Q: The target is a C2H2-type domain-containing protein from Bacillaceae, with this sequence: MPFKLNRKKQTLEATHVQCPSCENISAVEKWNNIVKHTYGDSAPDVRQAAINRKNSFPFQCPSCYKGYSAHVLIFHQSEARRQKLSSSSKPSELS

The starting nanobody, numbered sequentially along its chain, is: QVQLQESGGGLVQAGDSLRLSCAASGRTSNIFLMGWFRQAPGKEREFVAASAWGTFYADSVKGRFTISRNNAKNTVYLQMNSLKPEDTAVYYCVAAERDPDGGIRFPPDGMYWGQGTQVTVSS

Backbone model:
């Protein structure tokens, strides 16, 4: 029970969403704004939709414009570069 | 290109039922999402119902309206029961295509849109 509540909390507290197709990571507000423009102010928040198993609302990636249900989206607490493993920060990168 | 043709609008009394239809023509083989928006006088266009991975409805119509499809005819229907004066609007059919990877393809600036059909519900 505690781990299931933590996953819902982590999703609801997410700041960024990653598209499963183009892998672009964008702010939750960009995802929400597209559906508000398309469907109006009654469109659900993408985080709320993701934790509601019965929600089938078609969200749209702000980068590639492909639409998905929230259940297949990847949620992050911050913008993250998931392709970098912990051992692979190269010393030659500027900043 | 996809063309959408709505029909079935009209004038009815509060409490009545009405069934809207929308037929898609043209390059329809990839149409996946079909649905309905409406616009009342002096208001912004609002979502009503859609059929895609499942069905979903605006809260204001849930339990009263039912969306259904005949895929062989590329036609979507909106059964509207227990109509209220606040349901008075122009009802627009919408459609979106699906890519092979399962994502919905939206045209730039939105979905495909029909020309609309008027529904008027008198008290």
């Amino acid at each position: 029970m505690p781990f299931k509540l933590n996953r819902k909390k982590q999703t609801l507290e997410a700041t960024h969403v990653q598209c499963p197709s183009c892998e672009n990571i964008s702010a939750v507000e960009k995802w929400n704004n597209i559906v508000k423009h398309t469907y109006g102010d009654s469109a659900p928040d993408v985080r709320q939709a993701a934790i509601n198993r019965k929600n089938s609302f078609p969200f749209q990636c702000p980068s590639c414009y492909k639409g998905y249900s929230a259940h297949v989206l990847i949620f992050h607490q911050s913008e993250a570069r998931r392709q970098k493993l912990s051992s692979s920060s190269k010393p030659s990168e500027l900043s | 290109q996809v063309q959408l043709q709505e029909s079935g609008g009209g004038l009815v009394q509060a409490g009545d039922s009405l069934r809207l239809s929308c037929a898609a023509s043209g390059r329809t083989s990839n149409i996946f999402l079909m649905g309905w928006f409406r616009q009342a006088p002096g208001k912004e266009r609002e979502f009503v119902a859609a059929s895609a991975w499942g069905t979903f409805y605006a809260d204001s119509v849930k339990g009263r309206f039912t969306i259904s499809r005949n895929n062989a005819k590329n036609t979507v229907y909106l059964q509207m029961n227990s109509l209220k004066p606040e349901d008075t609007a122009v009802y627009y059919c919408v459609a979106a295509e699906r890519d092979p990877d399962g994502g919905i393809r939206f045209p730039p600036d939105g979905m495909y849109w029909g020309q609309g059909t008027q529904v008027t519900v008198s008290s």

A: All the structures and effects on binding discussed here are computed predictions, not measurements.

Q: The first step changes the binder's M to E at position 111, in CDR3. What happens?

A: The design is predicted to bind more tightly and becomes the running best. M111 rests against target Y39, whereas E111 has no lasting contact. The nanobody shifts: its L33 leaves target P58 and its F37 leaves target T38 and Y39, while its W53 meets target S56 and its D59 hydrogen-bonds to the backbone of target D41 and S42. The benefit probably comes from this new placement.

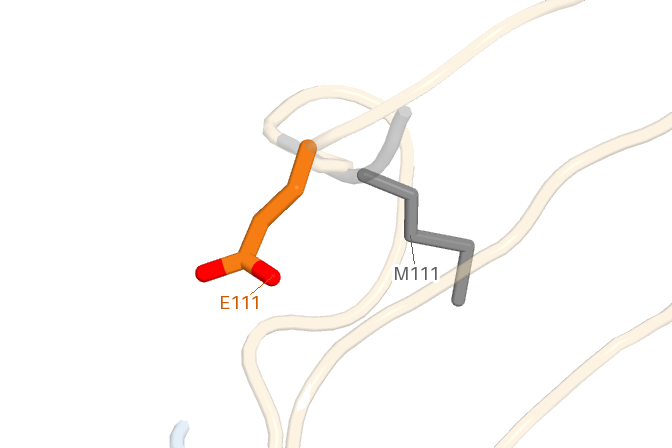
M to E at position 111, with the old side chain gray and the new one orange; target residues, blue in these close-ups, are too distant to appear. Dashes in these pictures mark polar contacts in a single prediction; only those that persist from model to model count as bonds in the text.

Q: What about R to F at position 105, also in CDR3?

A: Predicted affinity is lower, so the edit is dropped. R105 has no regular partner on the target, yet with phenylalanine the complex cannot be placed reliably. The contacts don't explain why.

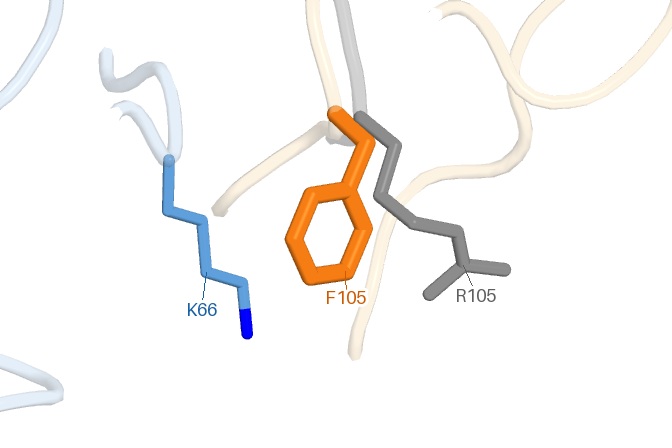
R to F at position 105, with target K66.

Q: And F to G at position 32, in CDR1?

A: This design is predicted to bind much more tightly and is the new running best. Neither residue holds the target, but removing the ring may let neighboring loops settle differently. Binder W53 trades its nonpolar contacts with target S56 and S69 for a hydrogen bond to the S56 backbone. Binder F106 pairs backbone to backbone with target Y65, and binder D59 settles against target Y39, though binder F56 leaves target F57.

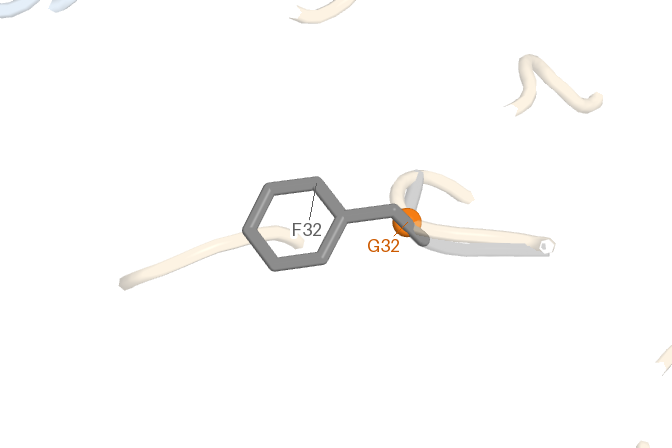
F to G at position 32, with no target residue near enough to draw.

Q: How does R to F at position 105 fare together with G to A at position 110?

A: Predicted affinity is about the same, and neither edit is kept. R105 now skims target C64, Y65 and K66, while F105 lies against K66. Position 110 stays off the target either way. Binder F56 gains contact with target S56, but the backbone of binder F106 loses its hydrogen bond to target Q60, so gains and losses may cancel.

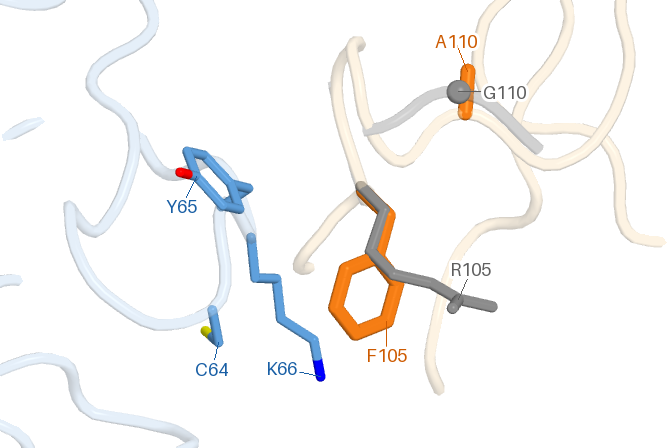
R to F at position 105 and G to A at position 110, with target C64, Y65 and K66.

Q: The next step pairs R to Q at position 98 with E to M at position 111. What follows?

A: The pair is predicted to bind much more weakly and is discarded. Neither CDR3 position engages the target before or after. Binder W53 and F56 pick up contacts, but the backbone of binder F106 loses its hydrogen bonds to target Q60 and Y65. That suggests a disturbed loop, though the blame cannot be assigned to either edit.

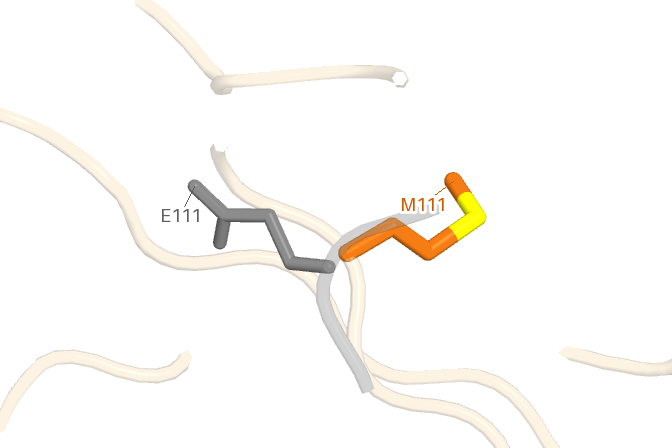
E to M at position 111, with no target residue in range.

Q: What does R to F at position 105 do alone on the running best?

A: Predicted affinity is far lower, and the running best stands. The arginine's light touch on target C64, Y65 and K66 gives way to a complex with no dependable arrangement. Since the same edit is tolerated alongside A110, its effect appears to depend on the rest of the loop.

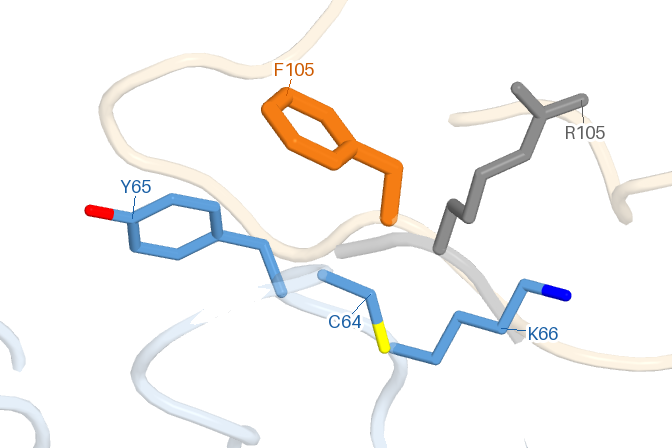
R to F at position 105, with target C64, Y65 and K66.

Q: Over in CDR2, what comes of D to Y at position 59?

A: Much weaker binding is predicted, so D59 stays. The aspartate lies along target Y39 and G40, pairs backbones with Y39, and hydrogen-bonds to the D41 and S42 backbone and the S42 side chain. Tyrosine leans on D41 and S42 but retains only a bond from its own backbone to S42. Binder K62 also loses target S42, and binder F47 loses target T38. A small carboxylate probably fits this loop's hydrogen-bond donors as a bulky ring cannot.

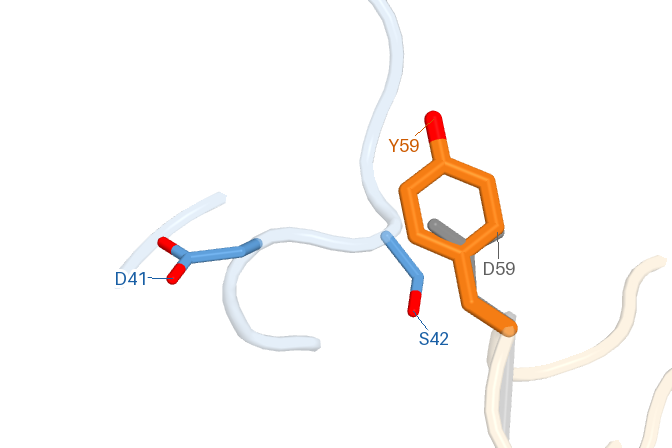
D to Y at position 59, with target D41 and S42.

Q: And F to Y at position 56 with Y to F at position 57, both in CDR2?

A: The design is predicted to bind far more weakly, and both edits are dropped. Binder F56 sits on target P58; tyrosine keeps that contact, adds target S56 and F57, and hydrogen-bonds to the S56 backbone. Binder Y57 grazes target Y39, which its replacement does not. Meanwhile binder D59 loses its close fit against target Y39, and binder F106 its backbone pairing with target Y65. These losses may outweigh the local gains.

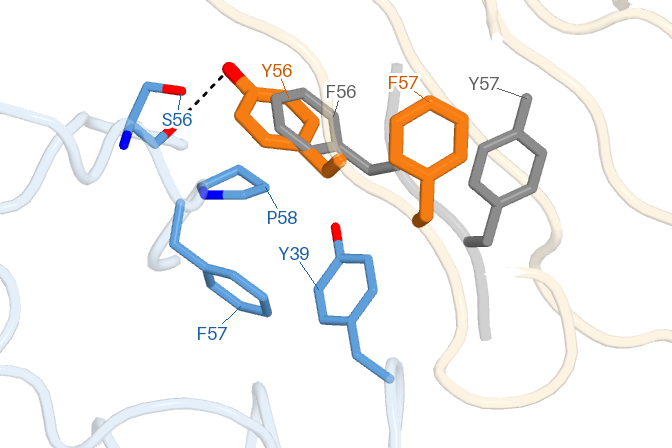
F to Y at position 56 and Y to F at position 57, with target Y39, S56, F57 and P58.

Q: What about G to P at position 103, in CDR3?

A: Predicted affinity falls sharply, so the glycine remains. G103 brushes target G67 and Y68, and with proline no reliable complex emerges. Proline restricts the backbone, which may keep the neighboring binder I104 from pairing with target G67.

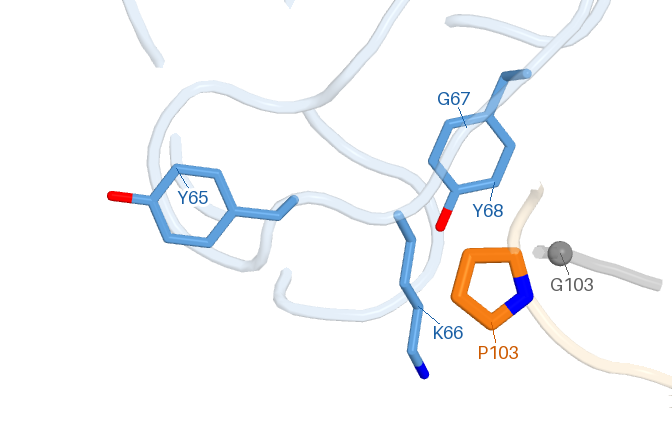
G to P at position 103, with target Y65, K66, G67 and Y68.

Q: Suppose a step makes F to L at position 56 and Y to L at position 57?

A: That design is predicted to bind much more weakly and is set aside. Binder L56 touches target F57 instead of P58, and binder L57 gives up the faint contact with target Y39. The nanobody shifts, breaking the backbone pairing of its D59 with target Y39 and the hydrogen bond of its W53 to target S56. The aromatic rings may help position CDR2, but their roles cannot be separated here.

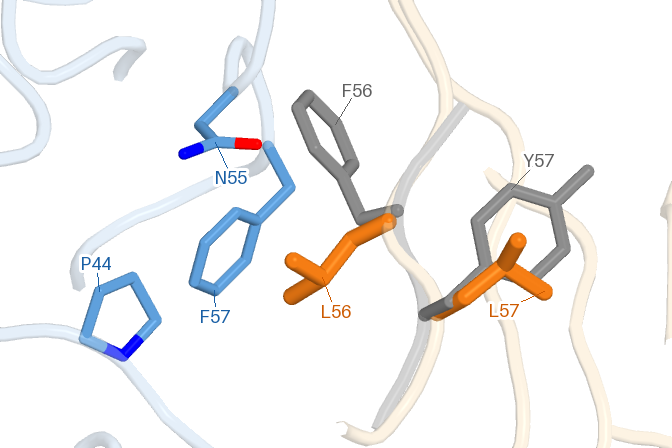
F to L at position 56 and Y to L at position 57, with target P44, N55 and F57.

Q: What results from D to G at position 101 and D to G at position 109, both in CDR3?

A: Predicted affinity is much higher, and this becomes the running best. D101 forms a salt bridge with target K66 and hydrogen bonds with target S21 and Y68, all of which G101 gives up. D109 has no persistent contact, while G109 just reaches target Y65. Binder D99 lies less closely against K66 but keeps its own salt bridge. The contacts don't account for the gain; less negative charge or a freer loop might.

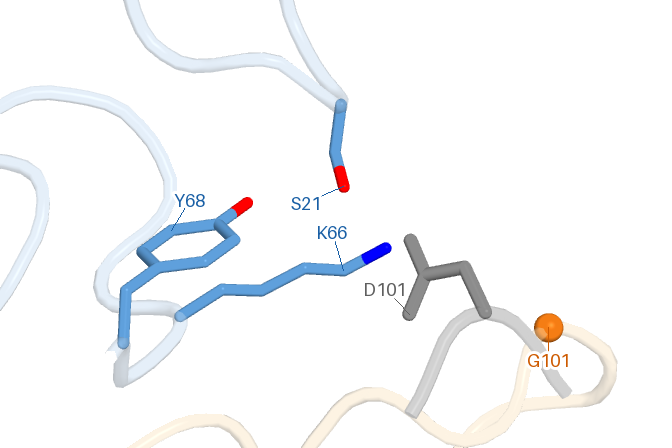
D to G at position 101, with target S21, K66 and Y68.

Q: How does F to Y at position 56 do by itself?

A: It is predicted to bind far more weakly and is not kept. Binder F56 rests on target P58, and with tyrosine the binding arrangement becomes uncertain. Both designs with this extra hydroxyl fare poorly, which suggests that a plain nonpolar ring suits the site.

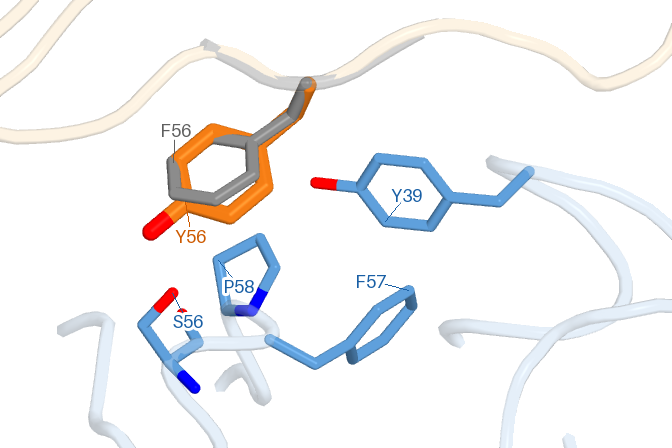
F to Y at position 56, with target Y39, S56, F57 and P58.

Q: And D to Y at position 99, in CDR3?

A: Predicted affinity drops steeply, so D99 is retained. Tyrosine cannot form the aspartate's salt bridge with target K66, and no trustworthy placement results. With D101 gone, this charge pair may be especially important.

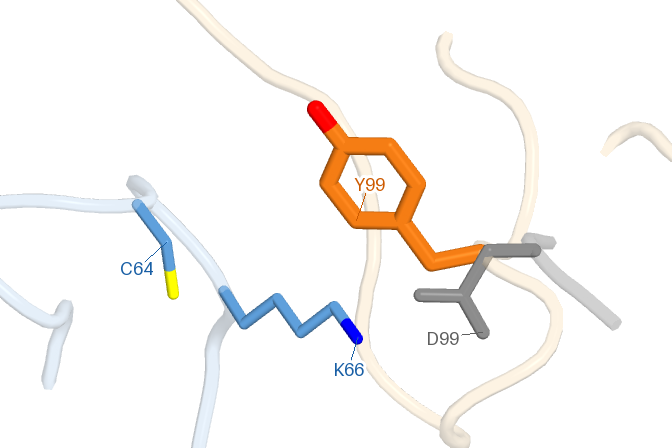
D to Y at position 99, with target C64 and K66.

Q: What happens with G to D at position 109?

A: The design is predicted to bind much more weakly, and G109 stays. Aspartate presses on target Y65, which glycine only grazes, and a carboxylate may be costly to shield from water beside that ring. Because this reverses just one of the paired glycine edits, it shows that G109 matters to the running best.

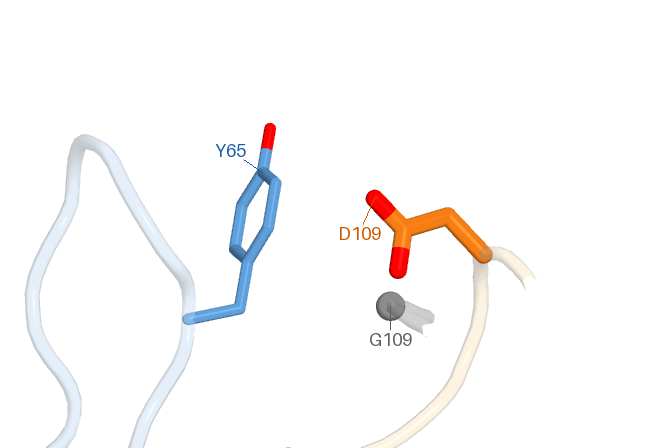
G to D at position 109, with target Y65.

Q: And G to N at position 109?

A: Predicted affinity is essentially unchanged, so the running best keeps glycine. Asparagine also lies against target Y65, and it hydrogen-bonds to target Q60, while the backbone of binder P107 loses its bond to Q60. Asparagine is about the size of aspartate, so the trouble with aspartate is probably charge rather than bulk.

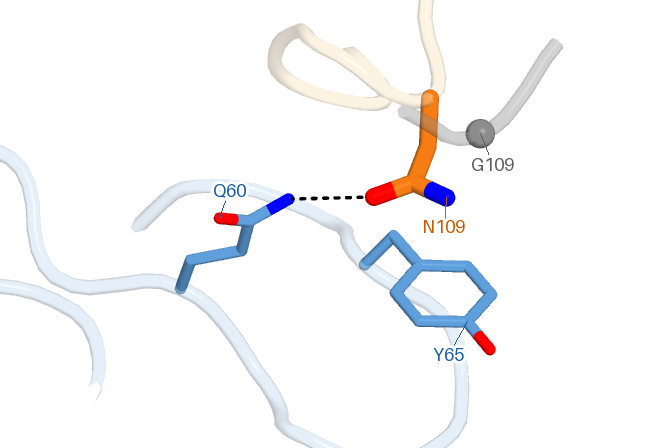
G to N at position 109, with target Q60 and Y65.

Q: What does R to N at position 105 do?

A: Binding is predicted to be far weaker, and the edit is dropped. In the running best, R105 lies against target Y65, whereas asparagine only skims target C64, Y65 and K66. Arginine's long, positively charged side chain suits an aromatic ring, and a short amide probably cannot replace it.

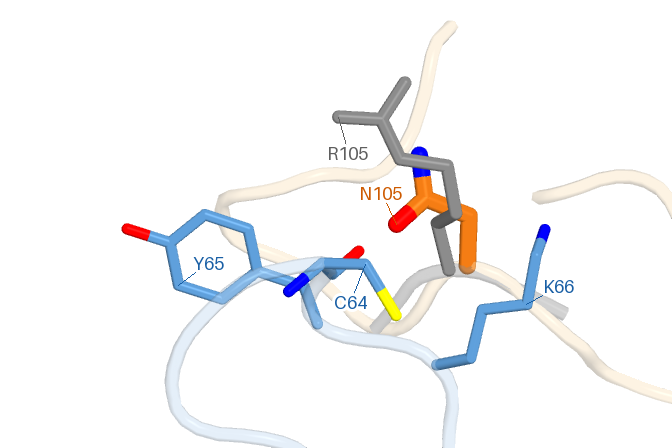
R to N at position 105, with target C64, Y65 and K66.

Q: And R to V at position 105?

A: Predicted affinity is much lower here too, so R105 remains. Valine makes only glancing contact with target Y65 and K66, and the backbone of binder P107 loses its hydrogen bond to target Q60. Polar or nonpolar, a short side chain seems to lack the reach.

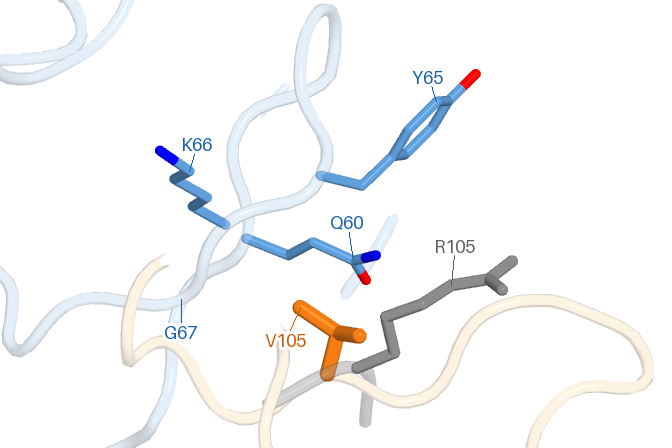
R to V at position 105, with target Q60, Y65, K66 and G67.

Q: What about D to H at position 59?

A: This design is predicted to bind far more weakly and is discarded. D59 holds the target from Y39 to S42, and with histidine the complex has no well-defined arrangement. Like tyrosine, histidine replaces a compact negative group with a ring, which probably cannot sustain those hydrogen bonds.

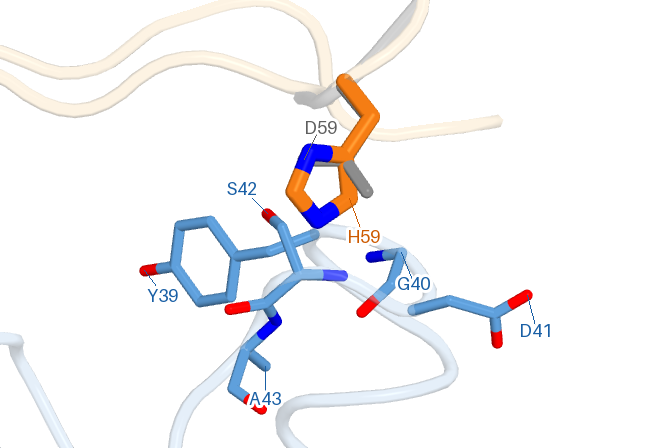
D to H at position 59, with target Y39, G40, D41, S42 and A43.

Q: How do W to F at position 53 and Y to V at position 57, both in CDR2, fare?

A: Predicted affinity is far lower, and neither edit is carried forward. Binder W53 covers target P58, G67 and Y68 and hydrogen-bonds to the target S56 backbone, while binder Y57 brushes target Y39. The variant cannot be positioned with confidence. Phenylalanine is smaller than tryptophan and lacks its ring NH, a plausible cause, but the valine may also contribute.

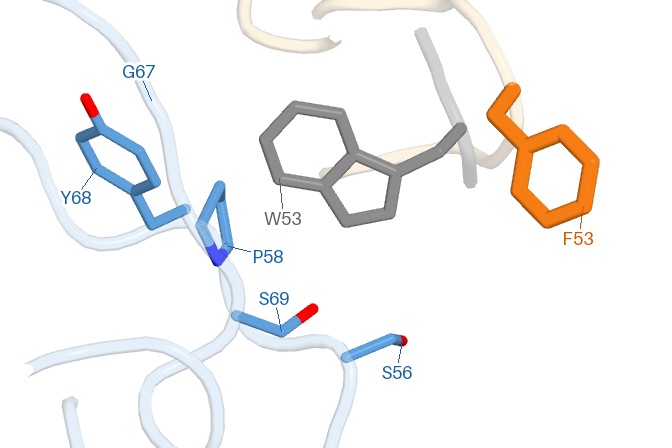
W to F at position 53, with target S56, P58, G67, Y68 and S69.

Q: Which design is best overall?

A: The one carrying M to E at position 111, F to G at position 32, D to G at position 101 and D to G at position 109. It is predicted to bind much more tightly than the start, with a confidently modelled interface. Its sequence is: QVQLQESGGGLVQAGDSLRLSCAASGRTSNIGLMGWFRQAPGKEREFVAASAWGTFYADSVKGRFTISRNNAKNTVYLQMNSLKPEDTAVYYCVAAERDPGGGIRFPPGGEYWGQGTQVTVSS

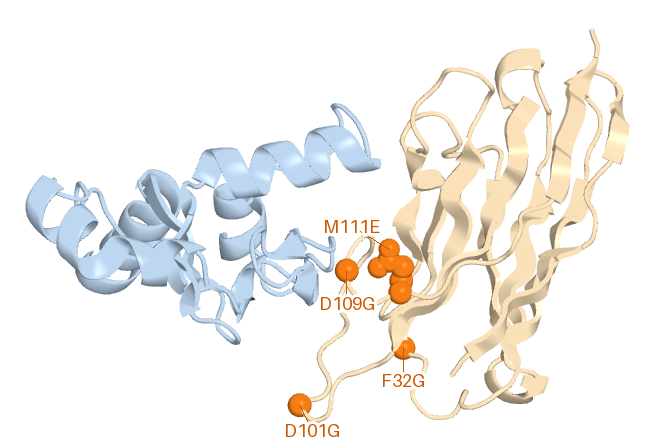
The whole final complex, with the target pale blue, the binder pale orange and the side chains that differ from the start as orange spheres.

Q: What does this target want from a binder?

A: The predictions favor a small acidic residue at binder position 59, hydrogen-bonding to the target loop around D41 and S42. Beside it, framework K62 bonds to target S42 and framework F47 covers target T38 and Y39. Around target P58 they favor large aromatic side chains: binder W53, which also bonds to the target S56 backbone, and binder F56.

In CDR3 they favor an acidic D99 opposite target K66 and a long R105 against target Y65. The backbones of binder I104, F106 and P107 bond to target G67, Y65 and Q60, with the F106 ring on target P58, Q60 and G67 and binder P108 on Y65. Preserving that loop's shape appears important.

They disfavor rings at binder position 59, tyrosine at 56 or 99, proline at 103, short side chains at 105 and negative charge at 109, where glycine or asparagine serves. They also favor G32 and E111, which have no lasting contact with the target and seem to help by changing how the rest of the nanobody sits.